The binder covered a largely helical surface of the target, a polymerase nucleotidyl transferase domain-containing protein from Hyphomicrobiales. Aromatic side chains lay along this surface, with charged residues around its edges.

Target sequence: MLQRQPDFPPLFELGFHHLSMEAIEDKCVNQFPLSSTRKLIMEGFRRFVERLADCGVDGEIWVDGSFTTEKIDPKDIDVVVRCDGTRYNADERYREIVNWVIENQKAELKCDSYALLEYPEGHELHEEGGWWHAYWKVKWGFSREEDPKGIVVVKLEGEPK

Starting binder, an 87-residue miniprotein: MIRLFVPSDPDVDDDTIKVKFYYVEKDEDGEFVGHTISVKVDESEVEDDEELKEVAIEKVLERIPEIEEIVELNRDGDPIGRFTLRR

Structure prediction before any mutation:
């Protein structure tokens, strides 16, 4: 017999919510003083983001899952890294860090991680990236019971200022 | 063009089995727009999860006959199959 998983109220209303790492910590960790998991998840996520930034990855990270809900003890944070497909094909160092994302960092960093490779208009893979972009947007923009919910976005700057 | 994304494990609820899928369409302006669709399958219609998936897909295709492509996903969300429909 198949089992239904509980659906928790989202912390963010429908739409993209651009937040700093500090704002994410405030809303998703500091607001849950009884959580036994959220601090460790956030520590893993900070290391995840720092490694991407140190390796020169720029773009957006989309954040979702039970970490962005009222669930007291989520097990991980769900993340999609929007990645430059042209750099992925041409730059071995960039490809190595993106492949690290694709290998899924749930076990080590509590980041259930995926990569979304996007290509510029005119590239043979441009439309494929578009199909997947819309897929992730709808998948994370609705709860399991199809109620609208928000997606948190973190901006990556690939070089120090 | 409309592409249906089909997970390997159905997401079910209650004694009337509700199966949820995602589909993406490319509109007339070239923009990709995502949608959800849910279909209901009676437990009496199916004997296992593979049959449930097949019946649920058929119900989706009846409601949205314009679907031209199906992408099947594993439990991790990776594509494991792609099928073009010509009807």
């Amino acid at each position: 017999m198949l089992q239904r998983q509980p659906d928790f109220p989202p912390l963010f209303e429908l739409g993209f919510h651009h937040l700093s790492m500090e704002a994410i910590e405030d809303k998703c960790v500091n607001q849950f003083p009884l959580s036994s998991t959220r601090k460790l998840i956030m520590e893993g996520f900070r290391r995840f983001v720092e490694r991407l930034a140190d390796c020169g990855v720029d773009g957006e990270i989309w954040v979702d899952g039970s970490f962005t809900t009222e669930k007291i003890d989520p097990k991980d944070i769900d993340v999609v890294v929007r990645c430059d497909g042209t750099r992925y094909n041409a730059d071995e160092r960039y490809r190595e860090i993106v492949n690290w994302v694709i290998e899924n960092q749930k076990a080590e960093l509590k980041c259930d991680s995926y990569a979304l490779l996007e290509y510029p208009e005119g590239h043979e893979l441009h439309e494929e990236g578009g199909w997947w972009h819309a897929y992730w947007k709808v998948k994370w923009g609705f709860s399991r019971e199809e109620d609208p919910k928000g997606i948190v976005v973190v901006k990556l700057e690939g070089e120090p200022k | 063009m409309i592409r249906l994304f089909v997970p390997s494990d159905p997401d079910v609820d209650d004694d009337t089995i509700k199966v949820k899928f995602y589909y993406v369409e490319k509109d007339e302006d070239g923009e990709f727009v995502g949608h959800t669709i849910s279909v209901k399958v009676d437990e009496s219609e199916v004997e296992d999860d593979e049959e449930l998936k097949e019946v649920a897909i058929e119900k989706v295709l009846e409601r949205i006959p314009e679907i031209e492509e199906i992408v099947e996903l594993n439990r991790d969300g990776d594509p494991i199959g792609r099928f073009t429909l010509r009807r």

All structures and binding outcomes here were computed, not measured. Each trial altered the best binder so far, called the parent.

The first trial, Tyr22→His, changed a binder strand residue lying against target Tyr135, Val138 and Lys139. It was predicted to perform on a par with the parent, which was kept. No reliable pose emerged, so how the smaller ring sat was unclear.

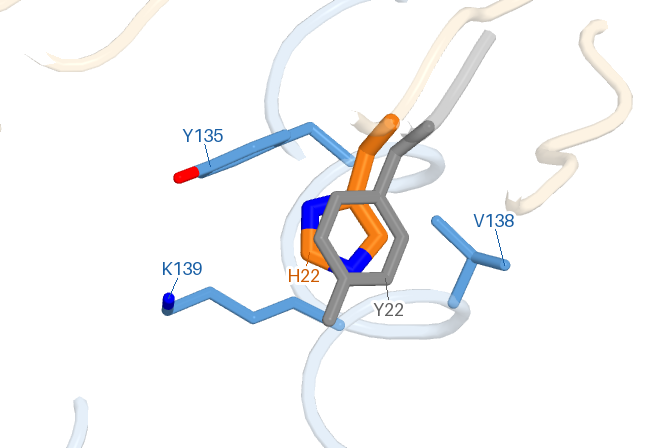
Tyr22→His beside Tyr135, Val138 and Lys139, with the old side chain gray, the new one orange and target residues blue. Dashes in these pictures mark polar contacts in a single prediction; a bond that most other predictions lack is treated as absent in the text.

Next came Gly34→Ile/His35→Ile/Arg82→Asn. Gly34 had grazed target Ala134 and Val138, His35 had grazed Val138, and Arg82 had formed a salt bridge with target Glu128. Predicted binding worsened. The pose was uncertain, though crowding or the lost charge could have been responsible.

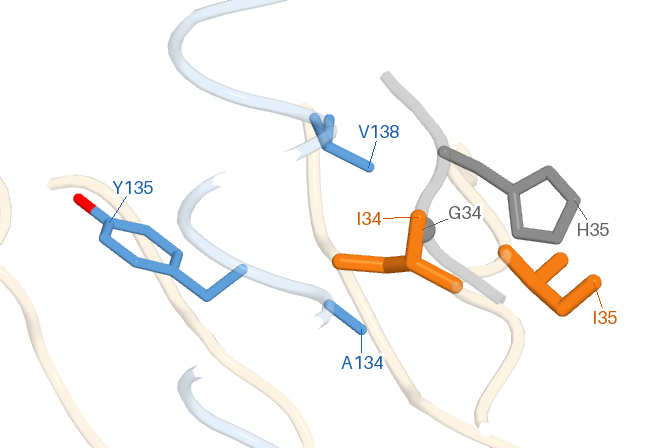
Gly34→Ile/His35→Ile near target Ala134, Tyr135 and Val138.

Gly77→Asn added a side chain to a binder loop that only brushed target Trp132. The computed effect on binding was positive, and this became the parent. Asn77 nestled against target Tyr114 and Trp136 and hydrogen-bonded to Tyr135. Filling that space with a small amide apparently outweighed the loss of binder Asp11's salt bridge to target Arg144.

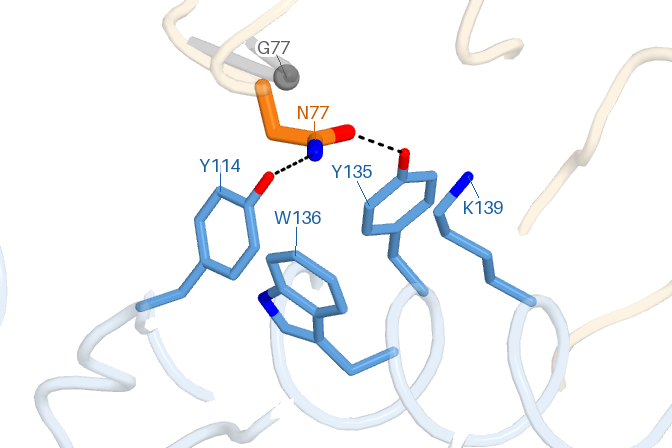
Gly77→Asn among target Tyr114, Tyr135, Trp136 and Lys139.

Arg3→Asp/Tyr22→Lys/Phe32→Leu replaced the binder's Tyr22 ring, an arginine touching target Glu128 and Trp131, and a phenylalanine resting on target Glu127, Gly130 and Trp131. The result was expected to be far inferior to the parent. No dependable pose was found, but removing aromatic rings while reversing a charge beside Glu128 was plausibly costly.

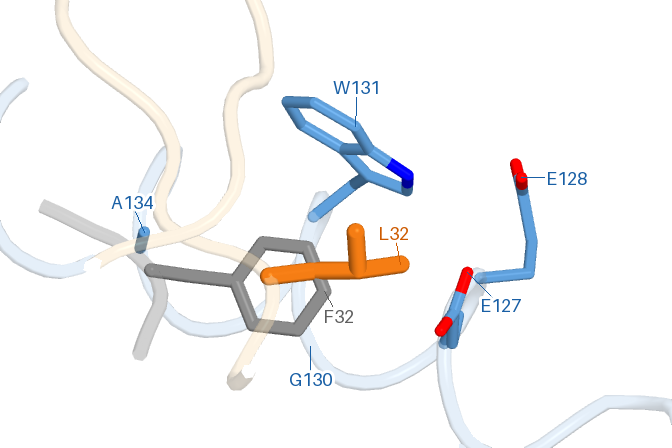
Phe32→Leu laid onto the parent's pose, with target Glu127, Glu128, Gly130, Trp131 and Ala134.

Lys26→Val removed a lysine that paired with target Glu127 and leaned on Trp131. In the model it performed about as well as the parent, which stayed. Valine kept the tryptophan contact, suggesting that the salt bridge was dispensable.

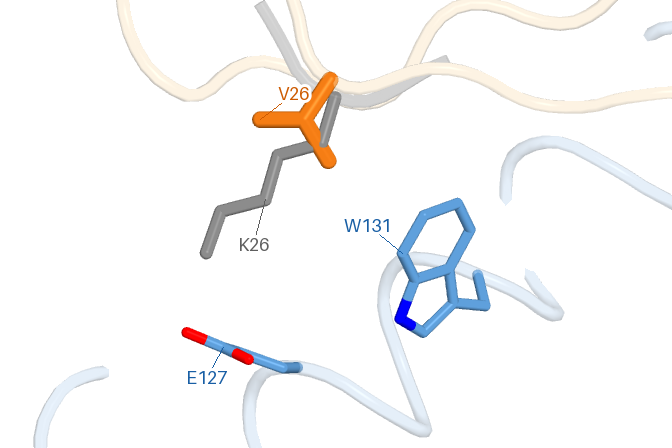
Lys26→Val beside target Glu127 and Trp131.

Asp76→Asn neutralized a binder loop residue with only a glancing contact to target Tyr114. Predicted binding held, and the parent was unchanged. Asparagine was just as distant, so removing the charge alone seemed to offer little.

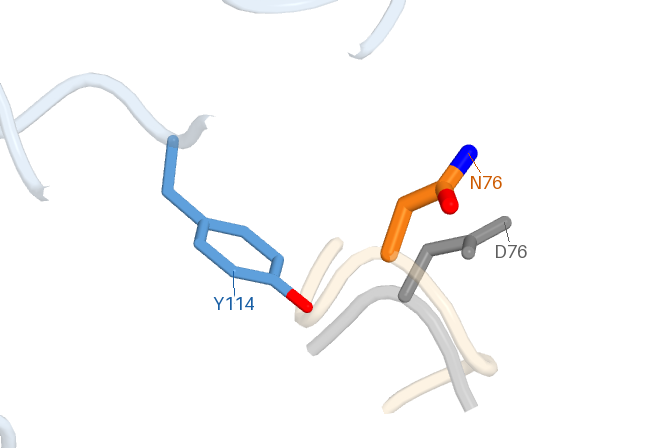
Asp76→Asn near target Tyr114.

Lys20→Val/Val24→Thr/Asp76→Leu changed the same loop position and two strand residues. Lys20 had hydrogen-bonded to the backbone of target Ser143 and touched Glu146, while Val24 sat on target Trp131, Ala134 and Tyr135. The computed outcome was negative, with no trustworthy pose. Losing a hydrogen-bond donor or putting a hydroxyl in a nonpolar patch may have hurt.

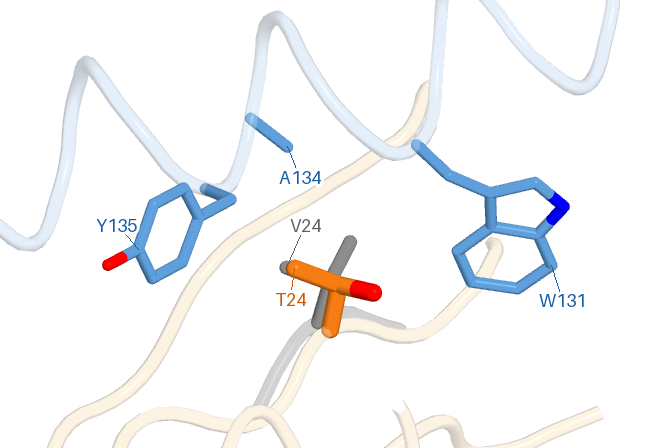
Val24→Thr against target Trp131, Ala134 and Tyr135.

Asp76→Arg put a long, positive side chain at the position skimming target Tyr114. It was predicted to be superior and became the parent. Arg76 formed a salt bridge with target Asp112, lay against Asn104 and Tyr114, and hydrogen-bonded to Tyr114 and the backbones of Ile102 and Ser113. Its reach and charge probably supplied what asparagine could not.

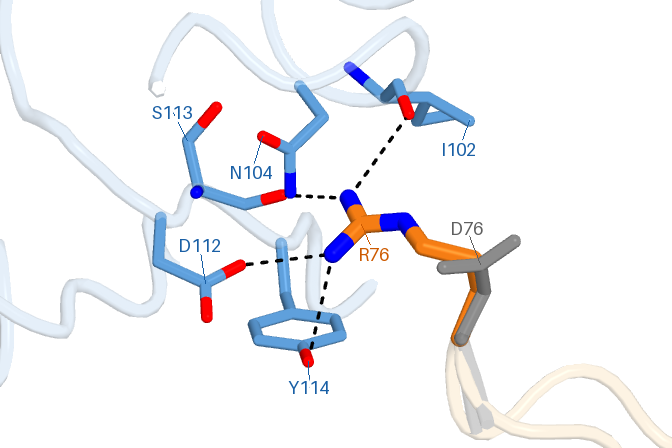
Asp76→Arg with target Ile102, Asn104, Asp112, Ser113 and Tyr114.

In Asp14→Gly/Thr36→Pro, the aspartate had no steady target contact and the threonine lightly touched target Val138, Phe142 and Glu146. The pair outperformed the parent in the model and was carried forward. Pro36 settled against Phe142 and Glu146, while Gly14 made no lasting contact. Proline's nonpolar ring suits an aromatic neighbor, though its contribution was not isolated.

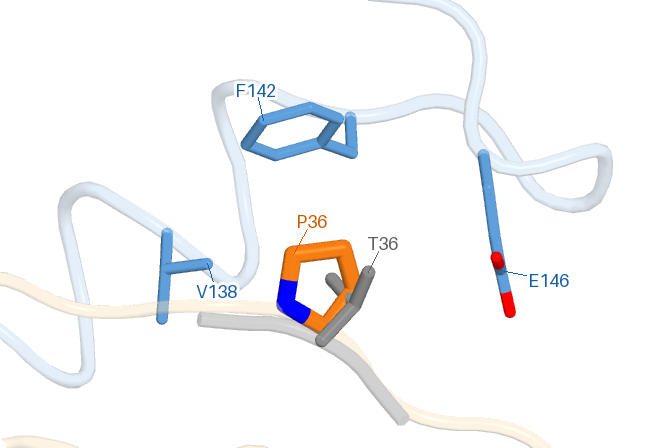
Thr36→Pro near target Val138, Phe142 and Glu146.

Lys26→Arg/Val33→Ile/Arg75→Lys made conservative changes to the binder lysine on target Glu127 and Trp131, and to residues grazing target Ala134 and Tyr114, respectively. Predicted binding declined. Arg26 and Ile33 kept the old contacts, and Lys75 had no steady partner. Binder Asn77 lost its hydrogen bond and Arg82 its salt bridge, so the cost may have been indirect.

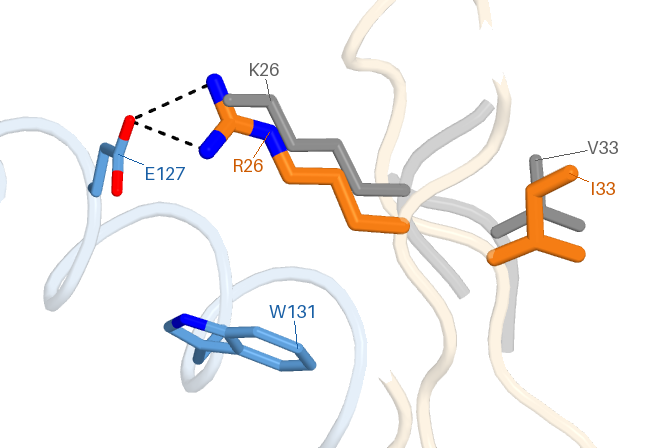
Lys26→Arg/Val33→Ile, with target Glu127 and Trp131.

Asp13→Ile removed a salt bridge to target Arg4. The computed effect was unfavorable. Ile13 lay against target Arg144 and Glu145 instead, binder Asp15 took over the bridge, and binder Asn77 lost its hydrogen bond to target Tyr135. These shifts did not clearly explain the decline.

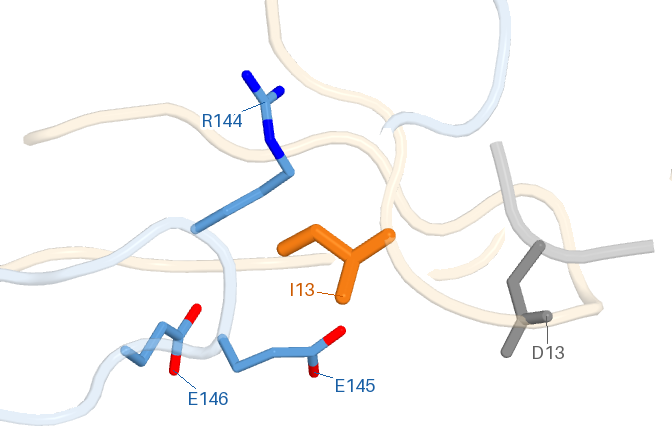
Asp13→Ile near target Arg144, Glu145 and Glu146, with the parent laid onto the new pose.

Asp11→Glu/Val12→Leu/Tyr22→Arg altered an aspartate once again paired with target Arg144, a valine touching target Leu2, and the ring over target Tyr135, Val138 and Lys139. The variant was expected to be far inferior to the parent. Arg22 kept the tyrosine's neighbors, but Glu11 and Leu12 lost theirs. The pose shifted and binder Arg76 parted from target Asp112, suggesting disruption well beyond the substituted sites.

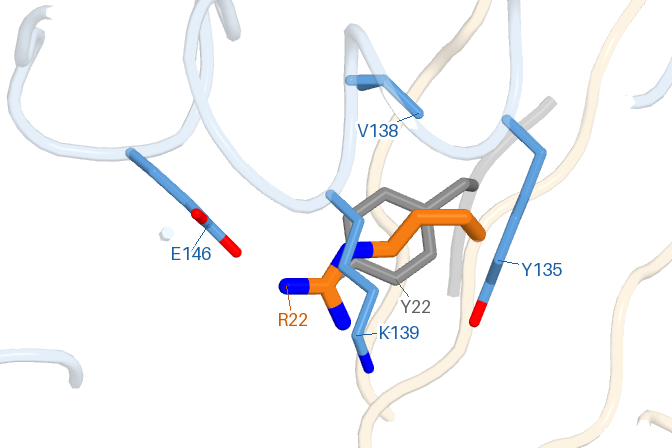
Tyr22→Arg with target Tyr135, Val138, Lys139 and Glu146.

Gly34→Ala/Leu73→Val/Arg82→Phe changed the glycine near target Ala134 and Val138, a leucine on target Trp132 and Tyr135, and the arginine paired with target Glu128. It performed far worse than the parent in the model. Ala34 pressed on its neighbors, Val73 kept the aromatic contacts, and Phe82 met target Leu125. The binder shifted, however, and these nonpolar contacts apparently could not repay the salt bridges lost by both Arg82 and Arg76.

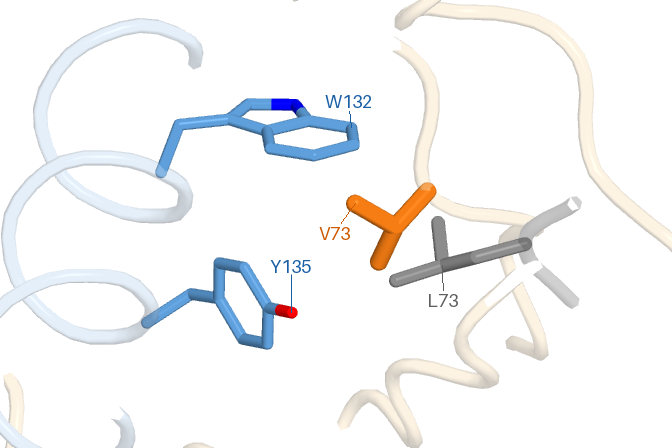
Leu73→Val against target Trp132 and Tyr135.

Pro36→Phe/Asn77→Gln/Arg82→Gln replaced the proline on target Phe142 and Glu146, the asparagine bonded to target Tyr135, and the partner of target Glu128. Predicted binding worsened. Phe36 kept the proline's contacts, Gln77 moved to target Trp132, and Gln82 held nothing steadily. The pose shifted too, perhaps because glutamine was too long for the asparagine's niche.

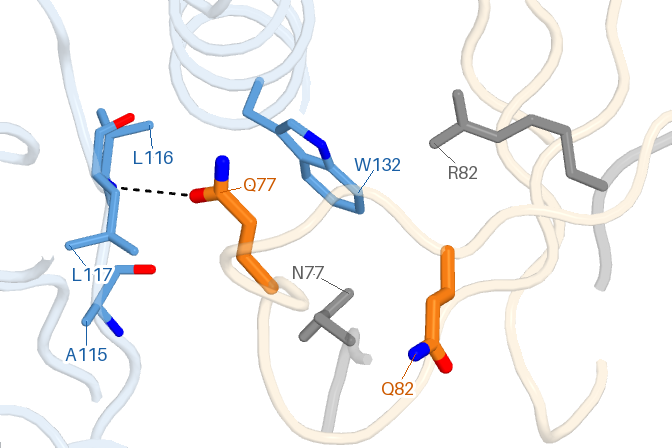
Asn77→Gln/Arg82→Gln with target Ala115, Leu116, Leu117 and Trp132, and the parent laid onto the new pose.

Asp13→Ile/Lys20→Arg/Arg75→Asp changed the partner of target Arg4, the lysine at target Ser143 and Glu146, and the arginine skimming target Tyr114. The computed outcome was positive, giving a new parent. Arg20 hydrogen-bonded to the backbones of target Ser143 and Arg144, Asp75 still only skimmed Tyr114, and Ile13 had no steady contact. Since Asp13→Ile had fared worse alone, the gain likely came from the others, possibly through arginine's additional donor groups.

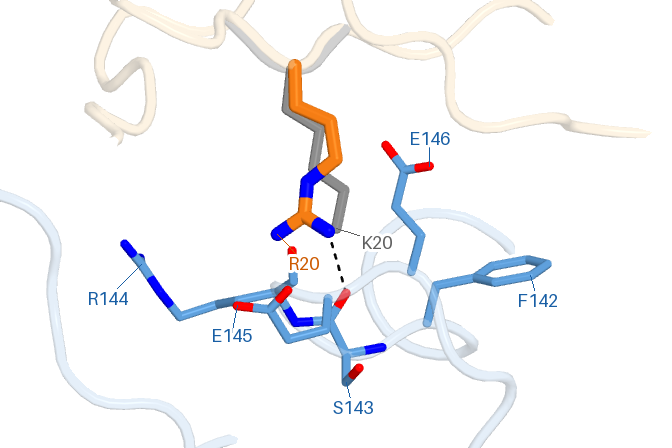
Lys20→Arg along target Phe142, Ser143, Arg144, Glu145 and Glu146.

Phe5→Leu/Arg76→Pro replaced a ring spanning target Trp131, Trp132 and Tyr135, along with the arginine anchored around target Asp112 and Tyr114. The variant was predicted to be far inferior to the parent. In a shifted pose, Leu5 reached only Trp131, and Pro76 rested on target Tyr114, Trp132 and Trp136. Reduced aromatic coverage and the loss of arginine's polar bonds probably both mattered.

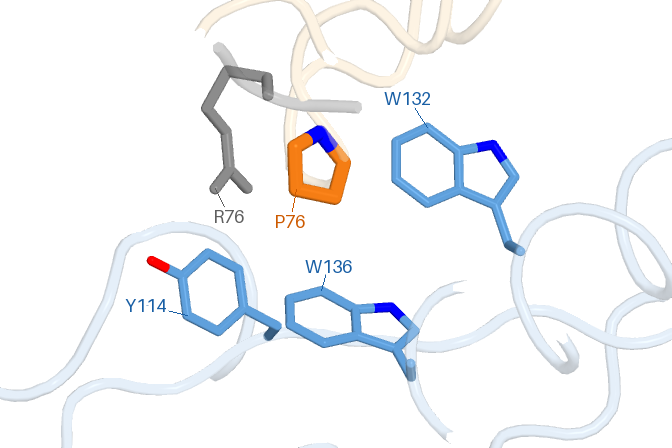
Arg76→Pro with target Tyr114, Trp132 and Trp136, and the parent laid onto the new pose.

Pro7→Gly/Glu43→Lys/Gly81→Glu involved peripheral positions: Pro7 brushed target Tyr135, Glu43 brushed target Met1, and Gly81 had no steady partner. The modelled variant outperformed the parent and replaced it. None of the new residues made a lasting contact, leaving the gain largely unexplained, although binder Asp9 picked up a salt bridge to target Arg144.

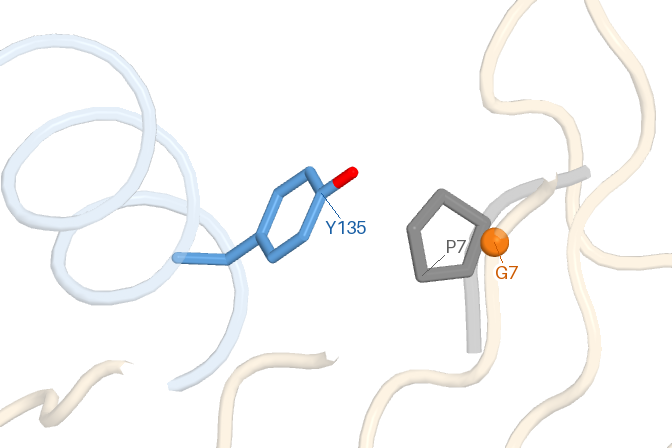
Pro7→Gly near target Tyr135.

Lys40→Arg changed a strand residue with no steady target contact. Predicted binding held, and the parent was retained. Arginine found no partner either, consistent with a position outside the interface.

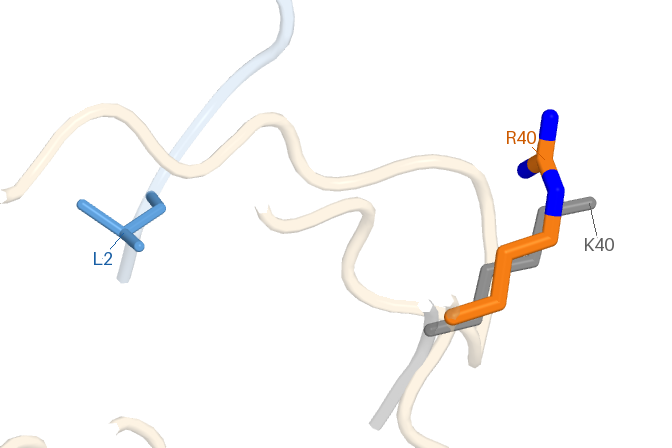
Lys40→Arg, with target Leu2.

The best design carried Pro7→Gly/Asp13→Ile/Asp14→Gly/Lys20→Arg/Thr36→Pro/Glu43→Lys/Arg75→Asp/Asp76→Arg/Gly77→Asn/Gly81→Glu. It was predicted to bind far better than the starting binder, with a confidently modelled interface.

Final sequence: MIRLFVGSDPDVIGDTIKVRFYYVEKDEDGEFVGHPISVKVDKSEVEDDEELKEVAIEKVLERIPEIEEIVELNDRNDPIERFTLRR

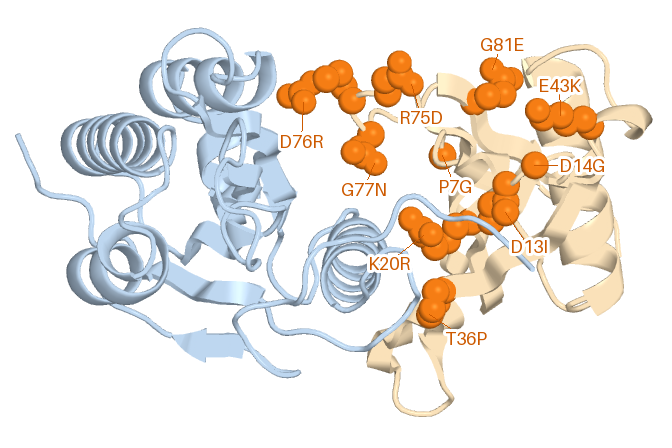
The final complex, with the target pale blue, the binder pale orange and side chains that differ from the start as orange spheres.

The predictions favored a binder that covered the target's aromatic helix, especially Trp131, Trp132 and Tyr135, with aromatic side chains at binder positions 5, 22 and 32 and aliphatic ones at 24 and 73. The clearest gains came from the binder loop beside target Tyr114: a long, positive arginine at 76 reaching target Asp112, and a compact asparagine at 77 bonding to target Tyr135.

With less direct evidence, they favored binder Pro36 against target Phe142, Arg20 along the target's loop backbone, Arg3 and Arg82 facing target Glu128, and aspartates at 9 and 11 facing target Arg144. Binder position 26 tolerated losing its charge, and position 22 tolerated histidine. Combinations that put a long positive side chain at 22, enlarged Gly34 or Asn77, shrank Phe5 or removed Arg82 were all disfavored, though none of those substitutions was tested alone. Above all, the predictions argued against changes that shifted the binder and broke Arg76's hold on the target.